# Reshaping an antibody interface on a biotin/lipoyl attachment protein

## The two sequences and the site

Target, a bacterial biotin/lipoyl attachment protein (possibly one domain of it): MATTEVTSEVIGSVWKVEKAAGDALAEGDLIMILESMKMEIPVEAPVAGTLSELKVAPEDSVEEDQVLCLIES

Starting antibody, heavy chain variable domain (HC) and light chain variable domain (LC): VH: QVQLQQSGTELKKPGASVKISCKATGYNFRLSYMEWIKQRPGHGLEWIGEIFVYDDKTNYNENFKGKATFTANTSSNTVYMQLSSLTSEDSAVYYCARQGPPGPLDYWGQGTLVTVSA VL: DIVMTQSQKFMSTSVGDRVSVTCKASQNIRNHLAWYQEKPGQSPKTLIYSATSRFSGVPDRFTGSASGTDFTLTITNVQSEDLAEYFCQQYYSDTLTFGGGTKLEIK

Here is the predicted structure of the unmutated complex.
């Protein structure tokens, strides 16, 4: 059992969240879209697993390296 | 540099169908939500629905379920709307528009006039 | 569905004036409101997003404001090219809805 922290690579905000806590994820699945400087930035699952927790919601500001969600695998 | 180019004017008879194209350039087409809007004189602007190009997920206004169908072709950067079983109530200008962060329709196509008459 | 009401269908003004176009949402939509300008023969263009933020290239004389569910587009120093129909639109819900529009005429 491993917990993976999925972090933001940008300073920006959460535009859309495409998955919910409890959803099954394949590697590469789109979890959410961030906005940075008017550009869409995808946040994709780095590993397969279960999305155990979302730490952000639409419109939340995010900082570089901020933990966005947790994946249990 | 974002540009949405729609197909041209359509003249149709009642009962026919029509397929309107919207070709996109200048942005990340794969991550886009494309919206479709109907405009008739005296009726303002009506949202028909949207397609998320990434996974072809569609969301339709209840009033247009069964009337409108959206598809996308990522190799040509084009989204389509098909309108079925046309009636005179379908005569309108139809727009495609991109929903961009943080949520407005930030770029609009030039519009496609559809006229339905016997 | 969230109903967006623009109670004034028509407004008339003069060059140099100040005019306000209003829009009321049927429920709380936070700041998820846009204003569009549609000039005769042209497709709509975005003026305001997030209730108060001007879109790129929009003159400073266009200002958005909000109080609760009441939203206002204010045009100061009105110019002849501001002849258009103005629409509000909410993007708070997954079902997008527009106000009925306000036609601005310039004497």
């Amino acid at each position: 059992m491993a917990t993976t922290e999925v972090t933001s690579e940008v300073i920006g905000s959460v535009w859309k969240v495409e998955k919910a806590a409890g959803d099954a994820l394949a590697e590469g699945d789109l979890i959410m879209i961030l906005e940075s400087m008017k550009m869409e930035i995808p946040v994709e699952a780095p590993v397969a697993g279960t999305l155990s927790e979302l730490k952000v919601a639409p419109e939340d500001s995010v900082e570089e390296d901020q933990v966005l969600c947790l994946i249990e695998s | 540099q974002v540009q949405l180019q729609q197909s041209g004017t359509e003249l149709k008879k009642p009962g026919a169908s029509v397929k309107i194209s919207c070709k996109a350039t200048g942005y990340n087409f794969r991550l886009s939500y494309m919206e479709w809007i109907k405009q008739r004189p005296g009726h303002g602007l009506e949202w028909i629905g949207e397609i998320f190009v990434y996974d072809d997920k569609t969301n339709y206004n209840e009033n247009f379920k069964g009337k409108a169908t959206f598809t996308a072709n990522t190799s040509s950067n084009t989204v389509y709307m098909q309108l079925s079983s046309l009636t005179s109530e379908d005569s309108a200008v139809y727009y495609c528009a991109r929903q961009g962060p943080p949520g407005p329709l930030d770029y609009w196509g030039q519009g496609t006039l559809v006229t339905v008459s016997a | 569905d969230i109903v967006m009401t623009q109670s004034q269908k028509f407004m008339s003004t003069s060059v140099g004036d100040r005019v306000s176009v209003t829009c009321k949402a049927s429920q709380n939509i936070r700041n998820h409101l846009a204003w569009y300008q549609e000039k005769p023969g042209q497709s709509p263009k975005t003026l305001i997003y997030s209730a108060t933020s001007r879109f790129s290239g929009v003159p400073d004389r266009f200002t958005g404001s909000a109080s609760g569910t009441d939203f206002t587009l204010t045009i100061t120093n009105v110019q002849s090219e501001d002849l258009a129909e103005y629409f509000c639109q909410q993007y708070y819900s997954d079902t997008l809805t527009f106000g009925g529009g306000t036609k601005l005429e310039i004497k």

Residues are numbered sequentially along each chain. Proteins of this family carry their cofactor on a lysine. Every structure here is a prediction, and the binding outcomes are scores computed from those interfaces; nothing was measured.

The modelled site is rich in acids (E18, E35, E40, E44, E59), with two lysines (K16, K38) and a greasy patch around W15, L30, I33 and P42. In the starting model, HC R30 paired with E44, HC R98 with E40 and LC R30 with E59. HC L31, Y33, F52, Y54 and P101 supplied most of the packing, while Y33 also hydrogen-bonded to E18 and Y54 to E44. HC Q99 hydrogen-bonded to K16, and LC H32 to E59.

Each step below applied its replacements to the best design so far, called the parent.

## Step 1: HC R98L/P102S

Both replacements fell in CDR-H3. R98 formed a salt bridge with the target's E40, and P102 made only slight contact with W15. Predicted affinity was much lower, so the starting design remained the parent. The model gave no dependable placement for L98 or S102. A likely factor is that leucine, being uncharged and nonpolar, cannot replace arginine's pairing with E40, though P102S changed alongside it.

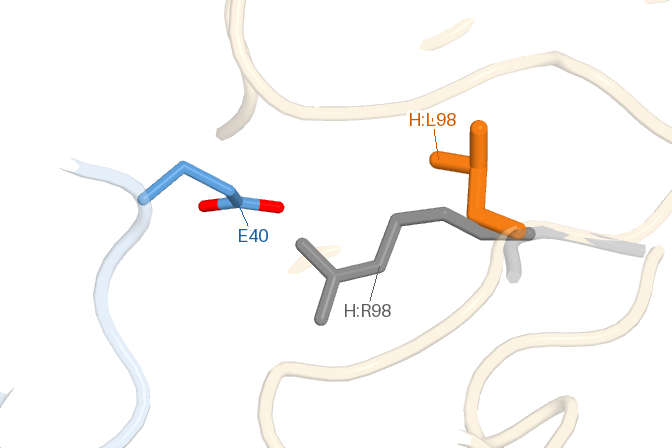
HC R98L laid onto the parent's pose, with the old side chain in gray, the new one in orange and the target's E40 in blue. Here and below, any dashes link polar atoms that lie close in one sampled model; the text counts only contacts that most of the models share.

## Step 2: HC R98Y/LC Y49D

The same R98, still paired with E40, became tyrosine. On the light chain, the framework residue Y49, which only grazed K38, became aspartate. The variant was far superior by the score and became the new parent. Y98 hydrogen-bonded to E40, and LC D49 formed a salt bridge with K38. HC D106 also paired with K38, and the backbone of P101 hydrogen-bonded to it. Y54 exchanged its hydrogen bond to E44 for one to the backbone of L30, and Q99 lost its bond to K16. The new acid opposite a lysine probably helped, but the two replacements were not separated.

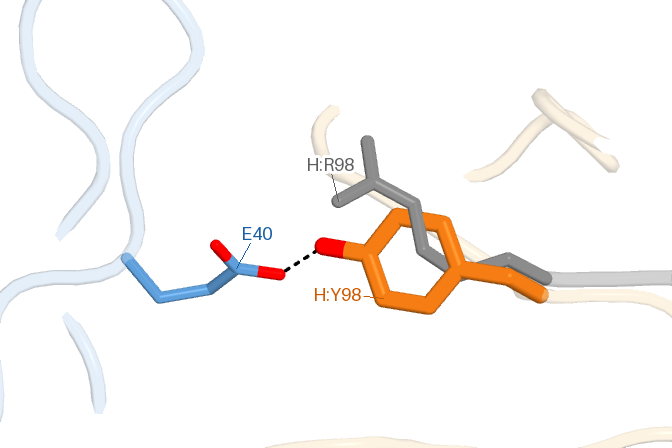
HC R98Y near the target's E40.

## Step 3: HC V53I/D55N

These two CDR-H2 residues had no lasting contact with the target. The modelled interaction got plainly stronger, and the pair was carried forward. Neither I53 nor N55 touched the target; the gains lay elsewhere. HC Y27 now packed against E40 and hydrogen-bonded to it, and K57 formed a salt bridge with E18. Y54 lost its bond to the backbone of L30, and D106 its pairing with K38. The contacts do not show how replacements away from the target brought this about.

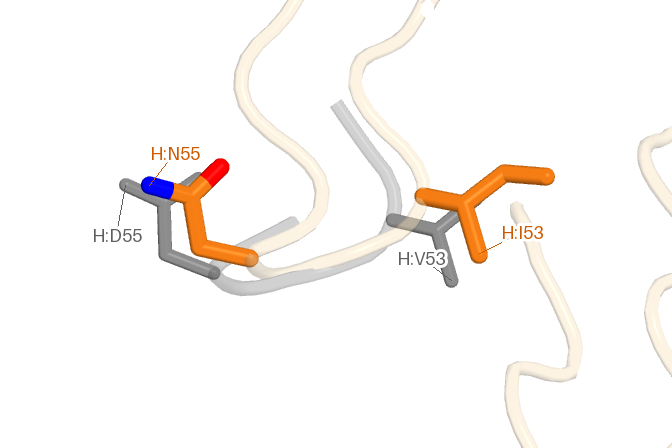
HC V53I and D55N, with no target residue close enough to be drawn.

## Step 4: HC L31Y/Y33K/Y54N/LC R30D

All four residues touched the target. L31 packed against L30, E40 and P42; Y33 lay against K16 and hydrogen-bonded to E18; Y54 covered L30; and LC R30 paired with E59. By the score the variant was far inferior, and the parent stood. None of the new side chains could be placed reliably. Putting an aspartate where an arginine had faced E59 probably introduced repulsion, but four changes at once leave the blame undivided.

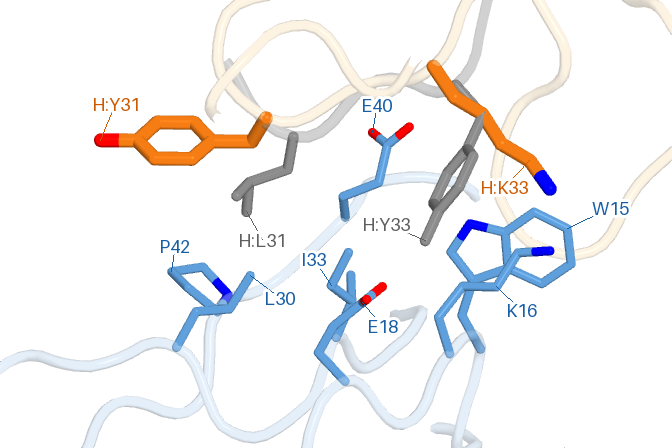
HC L31Y and Y33K laid onto the parent's pose, near W15, K16, E18, L30, I33, E40 and P42 of the target.

## Step 5: LC S53G/F55Y

Both CDR-L2 residues sat clear of the target. Predicted affinity was essentially unchanged, and the parent was kept. G53 made no contact, while Y55 came just close enough to brush K38. So slight a contact would be expected to matter little.

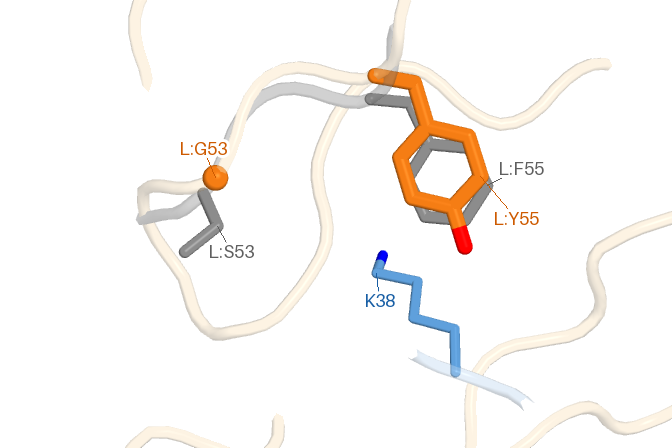
LC S53G and F55Y near the target's K38.

## Step 6: HC Y27E/Y54M

Y27 packed against E40 and hydrogen-bonded to it, and Y54 packed against L30. The modelled interaction became much weaker, so the parent did not change. M54 still covered L30, but E27 had no lasting contact, even though the backbone of P102 gained a hydrogen bond to W15. Like charges probably kept E27 and E40 apart, which makes Y27E the likelier culprit without proving it.

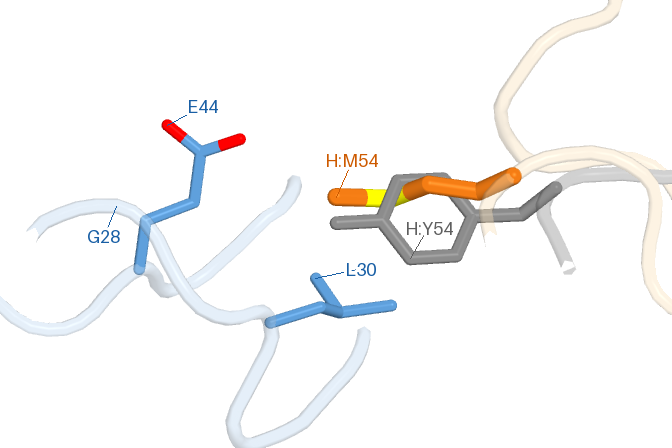
HC Y54M near G28, L30 and E44 of the target.

## Step 7: HC L31P/G103N

L31 sat against L30, E40 and P42, whereas G103 made only marginal contact with W15. Predicted affinity dropped sharply, and the variant was set aside. Neither new residue had a trustworthy position in the model. Proline is smaller than leucine and probably fills the greasy patch less well, but the effect of G103N cannot be separated out.

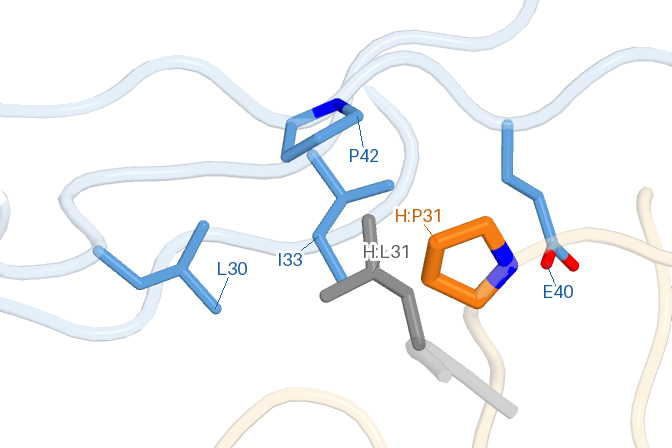
HC L31P near L30, I33, E40 and P42 of the target.

## Step 8: HC Y27N/L31I/F52Y/P102L

Y27 engaged E40 by packing and a hydrogen bond. L31 packed against L30, E40 and P42, and F52 against E18, L30 and I33. P102 made slight contact with W15 and K38. The result was far inferior by the score, leaving the parent in place. The model settled on no clear arrangement for the four new side chains. One possible cause is the polar hydroxyl that F52Y brings to the greasy surface of L30 and I33.

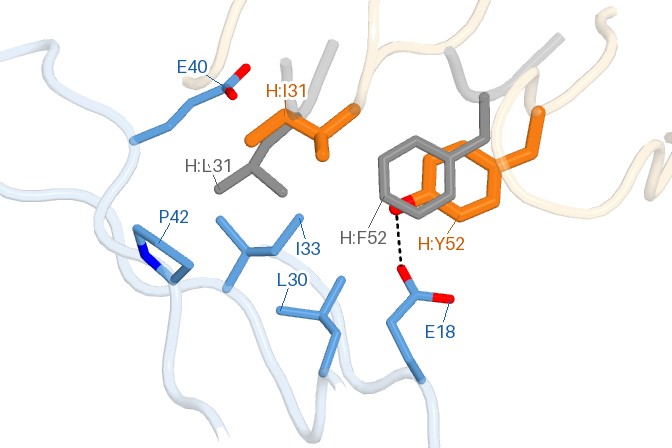
HC L31I and F52Y near E18, L30, I33, E40 and P42 of the target.

## Step 9: HC L31M/Y33D/P101Y/LC R30Y

L31 and Y33 held the contacts already described, P101 packed against W15, E35 and E40, and LC R30 paired with E59. Much lower predicted affinity followed, and the parent was retained. The new contacts could not be read with any confidence. Y33D probably hurt by setting an acid near E18, though three other changes came with it.

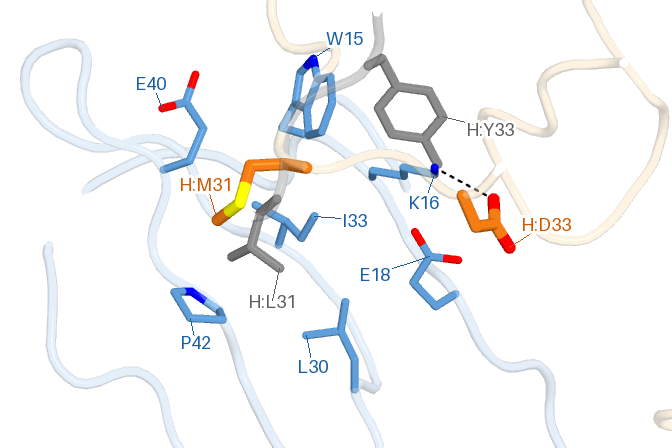
HC L31M and Y33D near W15, K16, E18, L30, I33, E40 and P42 of the target.

## Step 10: HC L31A/S32P/F52I/LC R30V

Here L31 and F52 supplied greasy packing, S32 made a faint contact with E40, and LC R30 held its salt bridge with E59. The modelled interaction weakened greatly, and the parent carried on. A31 only skimmed I33, and I52 only skimmed E18. P32 and V30 had no lasting contact, and LC H32 no longer packed against E59. The backbone of P102 did gain a hydrogen bond to W15. Smaller side chains at 31 and 52 probably left the patch poorly covered.

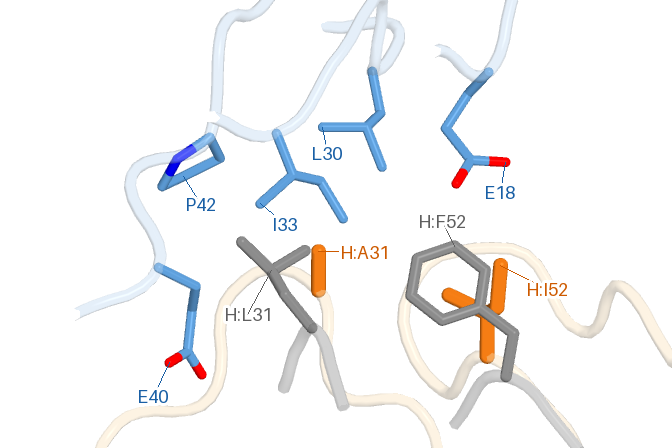
HC L31A and F52I near E18, L30, I33, E40 and P42 of the target.

## Step 11: HC L31G/LC D49N

L31 packed against L30, E40 and P42, and LC D49 formed a salt bridge with K38. The variant scored far below the parent, which stayed. Neither replacement had a reliable placement. Glycine has no side chain to pack and asparagine no charge to offer K38, so either loss, or both, could be responsible.

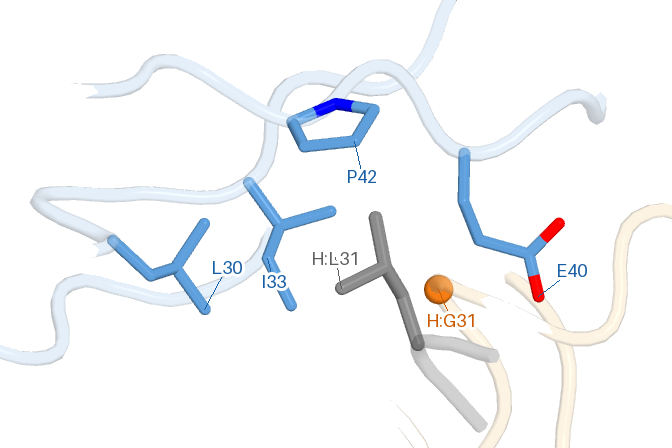
HC L31G near L30, I33, E40 and P42 of the target.

## Step 12: HC R30G/Y98F/P101L/P102G

R30 paired with E44, Y98 hydrogen-bonded to E40, P101 packed against W15, E35 and E40, and P102 lightly touched W15 and K38. Predicted affinity was much lower, and nothing was carried forward. The model left all four new residues without a firm position. The loss of R30's positive charge opposite E44 is one plausible contributor among several.

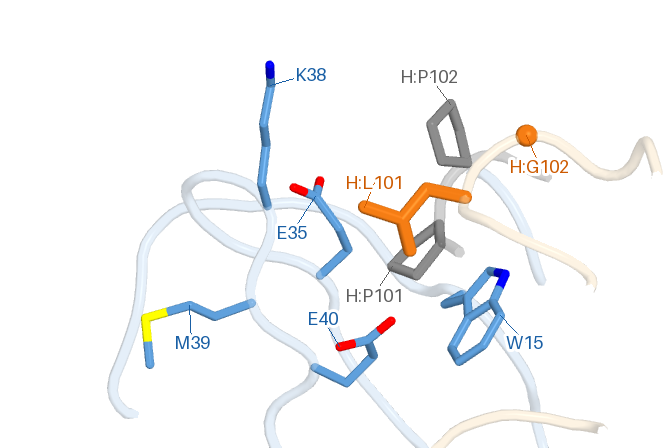
HC P101L and P102G near W15, E35, K38, M39 and E40 of the target.

## Step 13: HC Y33L/P101I

Y33 packed against K16 and hydrogen-bonded to E18, while P101 rested on W15, E35 and E40. By the score this pair was far inferior, and the parent remained. No new contacts could be assigned with assurance. Leucine's side chain cannot form a hydrogen bond to E18, which may explain part of the drop.

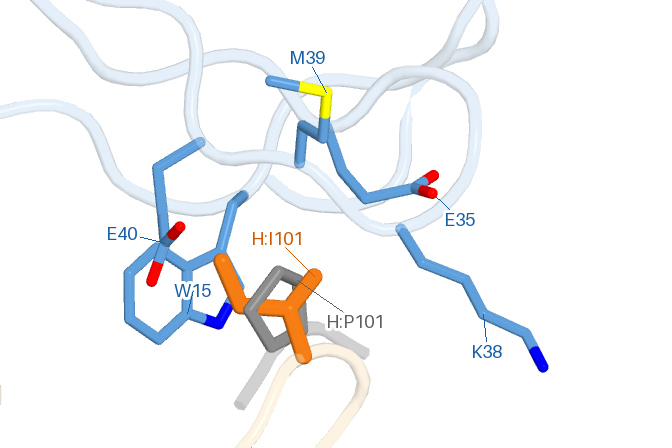
HC P101I near W15, E35, K38, M39 and E40 of the target.

## Step 14: HC D56G/D106T/LC R30N/F55Y

HC D56 and D106 had no lasting contact with the target, nor did LC F55; LC R30 held its salt bridge with E59. Predicted affinity was plainly higher, and all four replacements entered the new parent. N30 hydrogen-bonded to E59, Y55 brushed K38, and G56 and T106 touched nothing. Asparagine's polar side chain probably softened the loss of arginine's charge, but the contacts do not account for the overall gain.

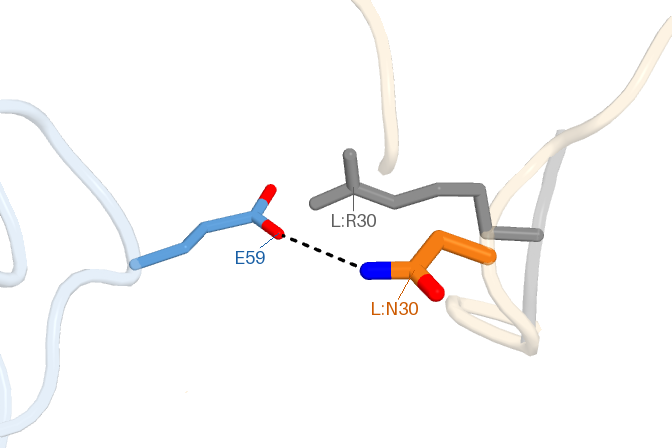
LC R30N near the target's E59.

## Step 15: HC L31M/P101Y

L31 packed against L30, E40 and P42, and P101 against W15, E35, K38, M39 and E40. The modelled interaction was much weaker, and the parent held. Neither new side chain could be positioned with confidence. Tyrosine is far bulkier than proline and may not fit the same space, though L31M may also have contributed.

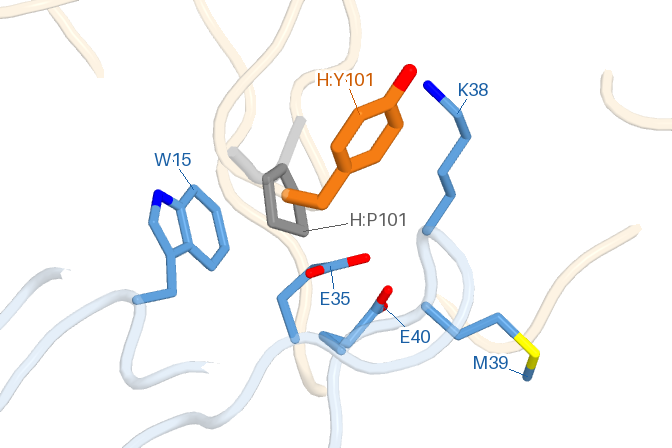
HC P101Y near W15, E35, K38, M39 and E40 of the target.

## The final design

The best design overall was the one from step 14, with much higher predicted affinity than the starting antibody: VH: QVQLQQSGTELKKPGASVKISCKATGYNFRLSYMEWIKQRPGHGLEWIGEIFIYNGKTNYNENFKGKATFTANTSSNTVYMQLSSLTSEDSAVYYCAYQGPPGPLTYWGQGTLVTVSA VL: DIVMTQSQKFMSTSVGDRVSVTCKASQNINNHLAWYQEKPGQSPKTLIDSATSRYSGVPDRFTGSASGTDFTLTITNVQSEDLAEYFCQQYYSDTLTFGGGTKLEIK

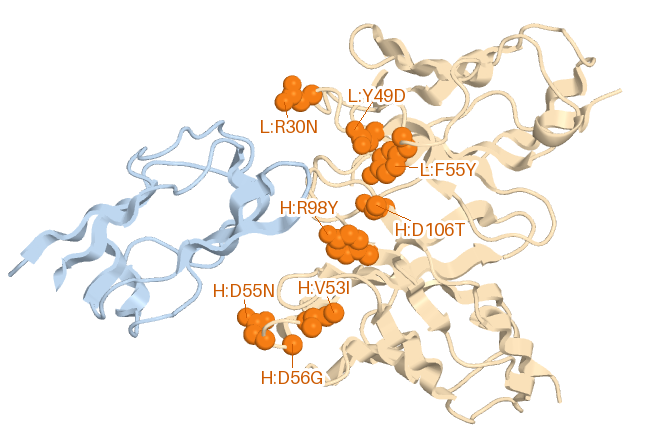
The whole final complex, with the target in pale blue, the binder in pale orange and the side chains that differ from the start as orange spheres.

## What this target wants from a binder

The predictions favor a greasy core ringed by polar and charged partners. In the core, HC L31 and F52 cover L30, I33 and P42, while P101 sits against W15 and its neighbors. Every replacement tried at these three positions appeared in a much weaker variant. Since each came with other changes, this supports keeping leucine, phenylalanine and proline without proving that any one is essential.

Around the core, the acids call for hydrogen-bonding or positively charged side chains. Tyrosine at HC 27 and 98 serves E40, and Y33 serves E18. HC R30 faces E44, and K57 faces E18. At HC 98, arginine was workable and tyrosine appeared in a better design, while leucine and phenylalanine appeared only in much weaker ones. At LC 30, asparagine was accepted opposite E59, alongside three other changes. K38 is the opposite case: it favors an acid, as at LC D49.

The predictions advise against placing acids opposite the target's glutamates, or trimming or reshaping the greasy contacts. Residues away from the target, such as HC 53, 55 and 56, look like safer places for change, although why such changes accompanied gains remains unexplained.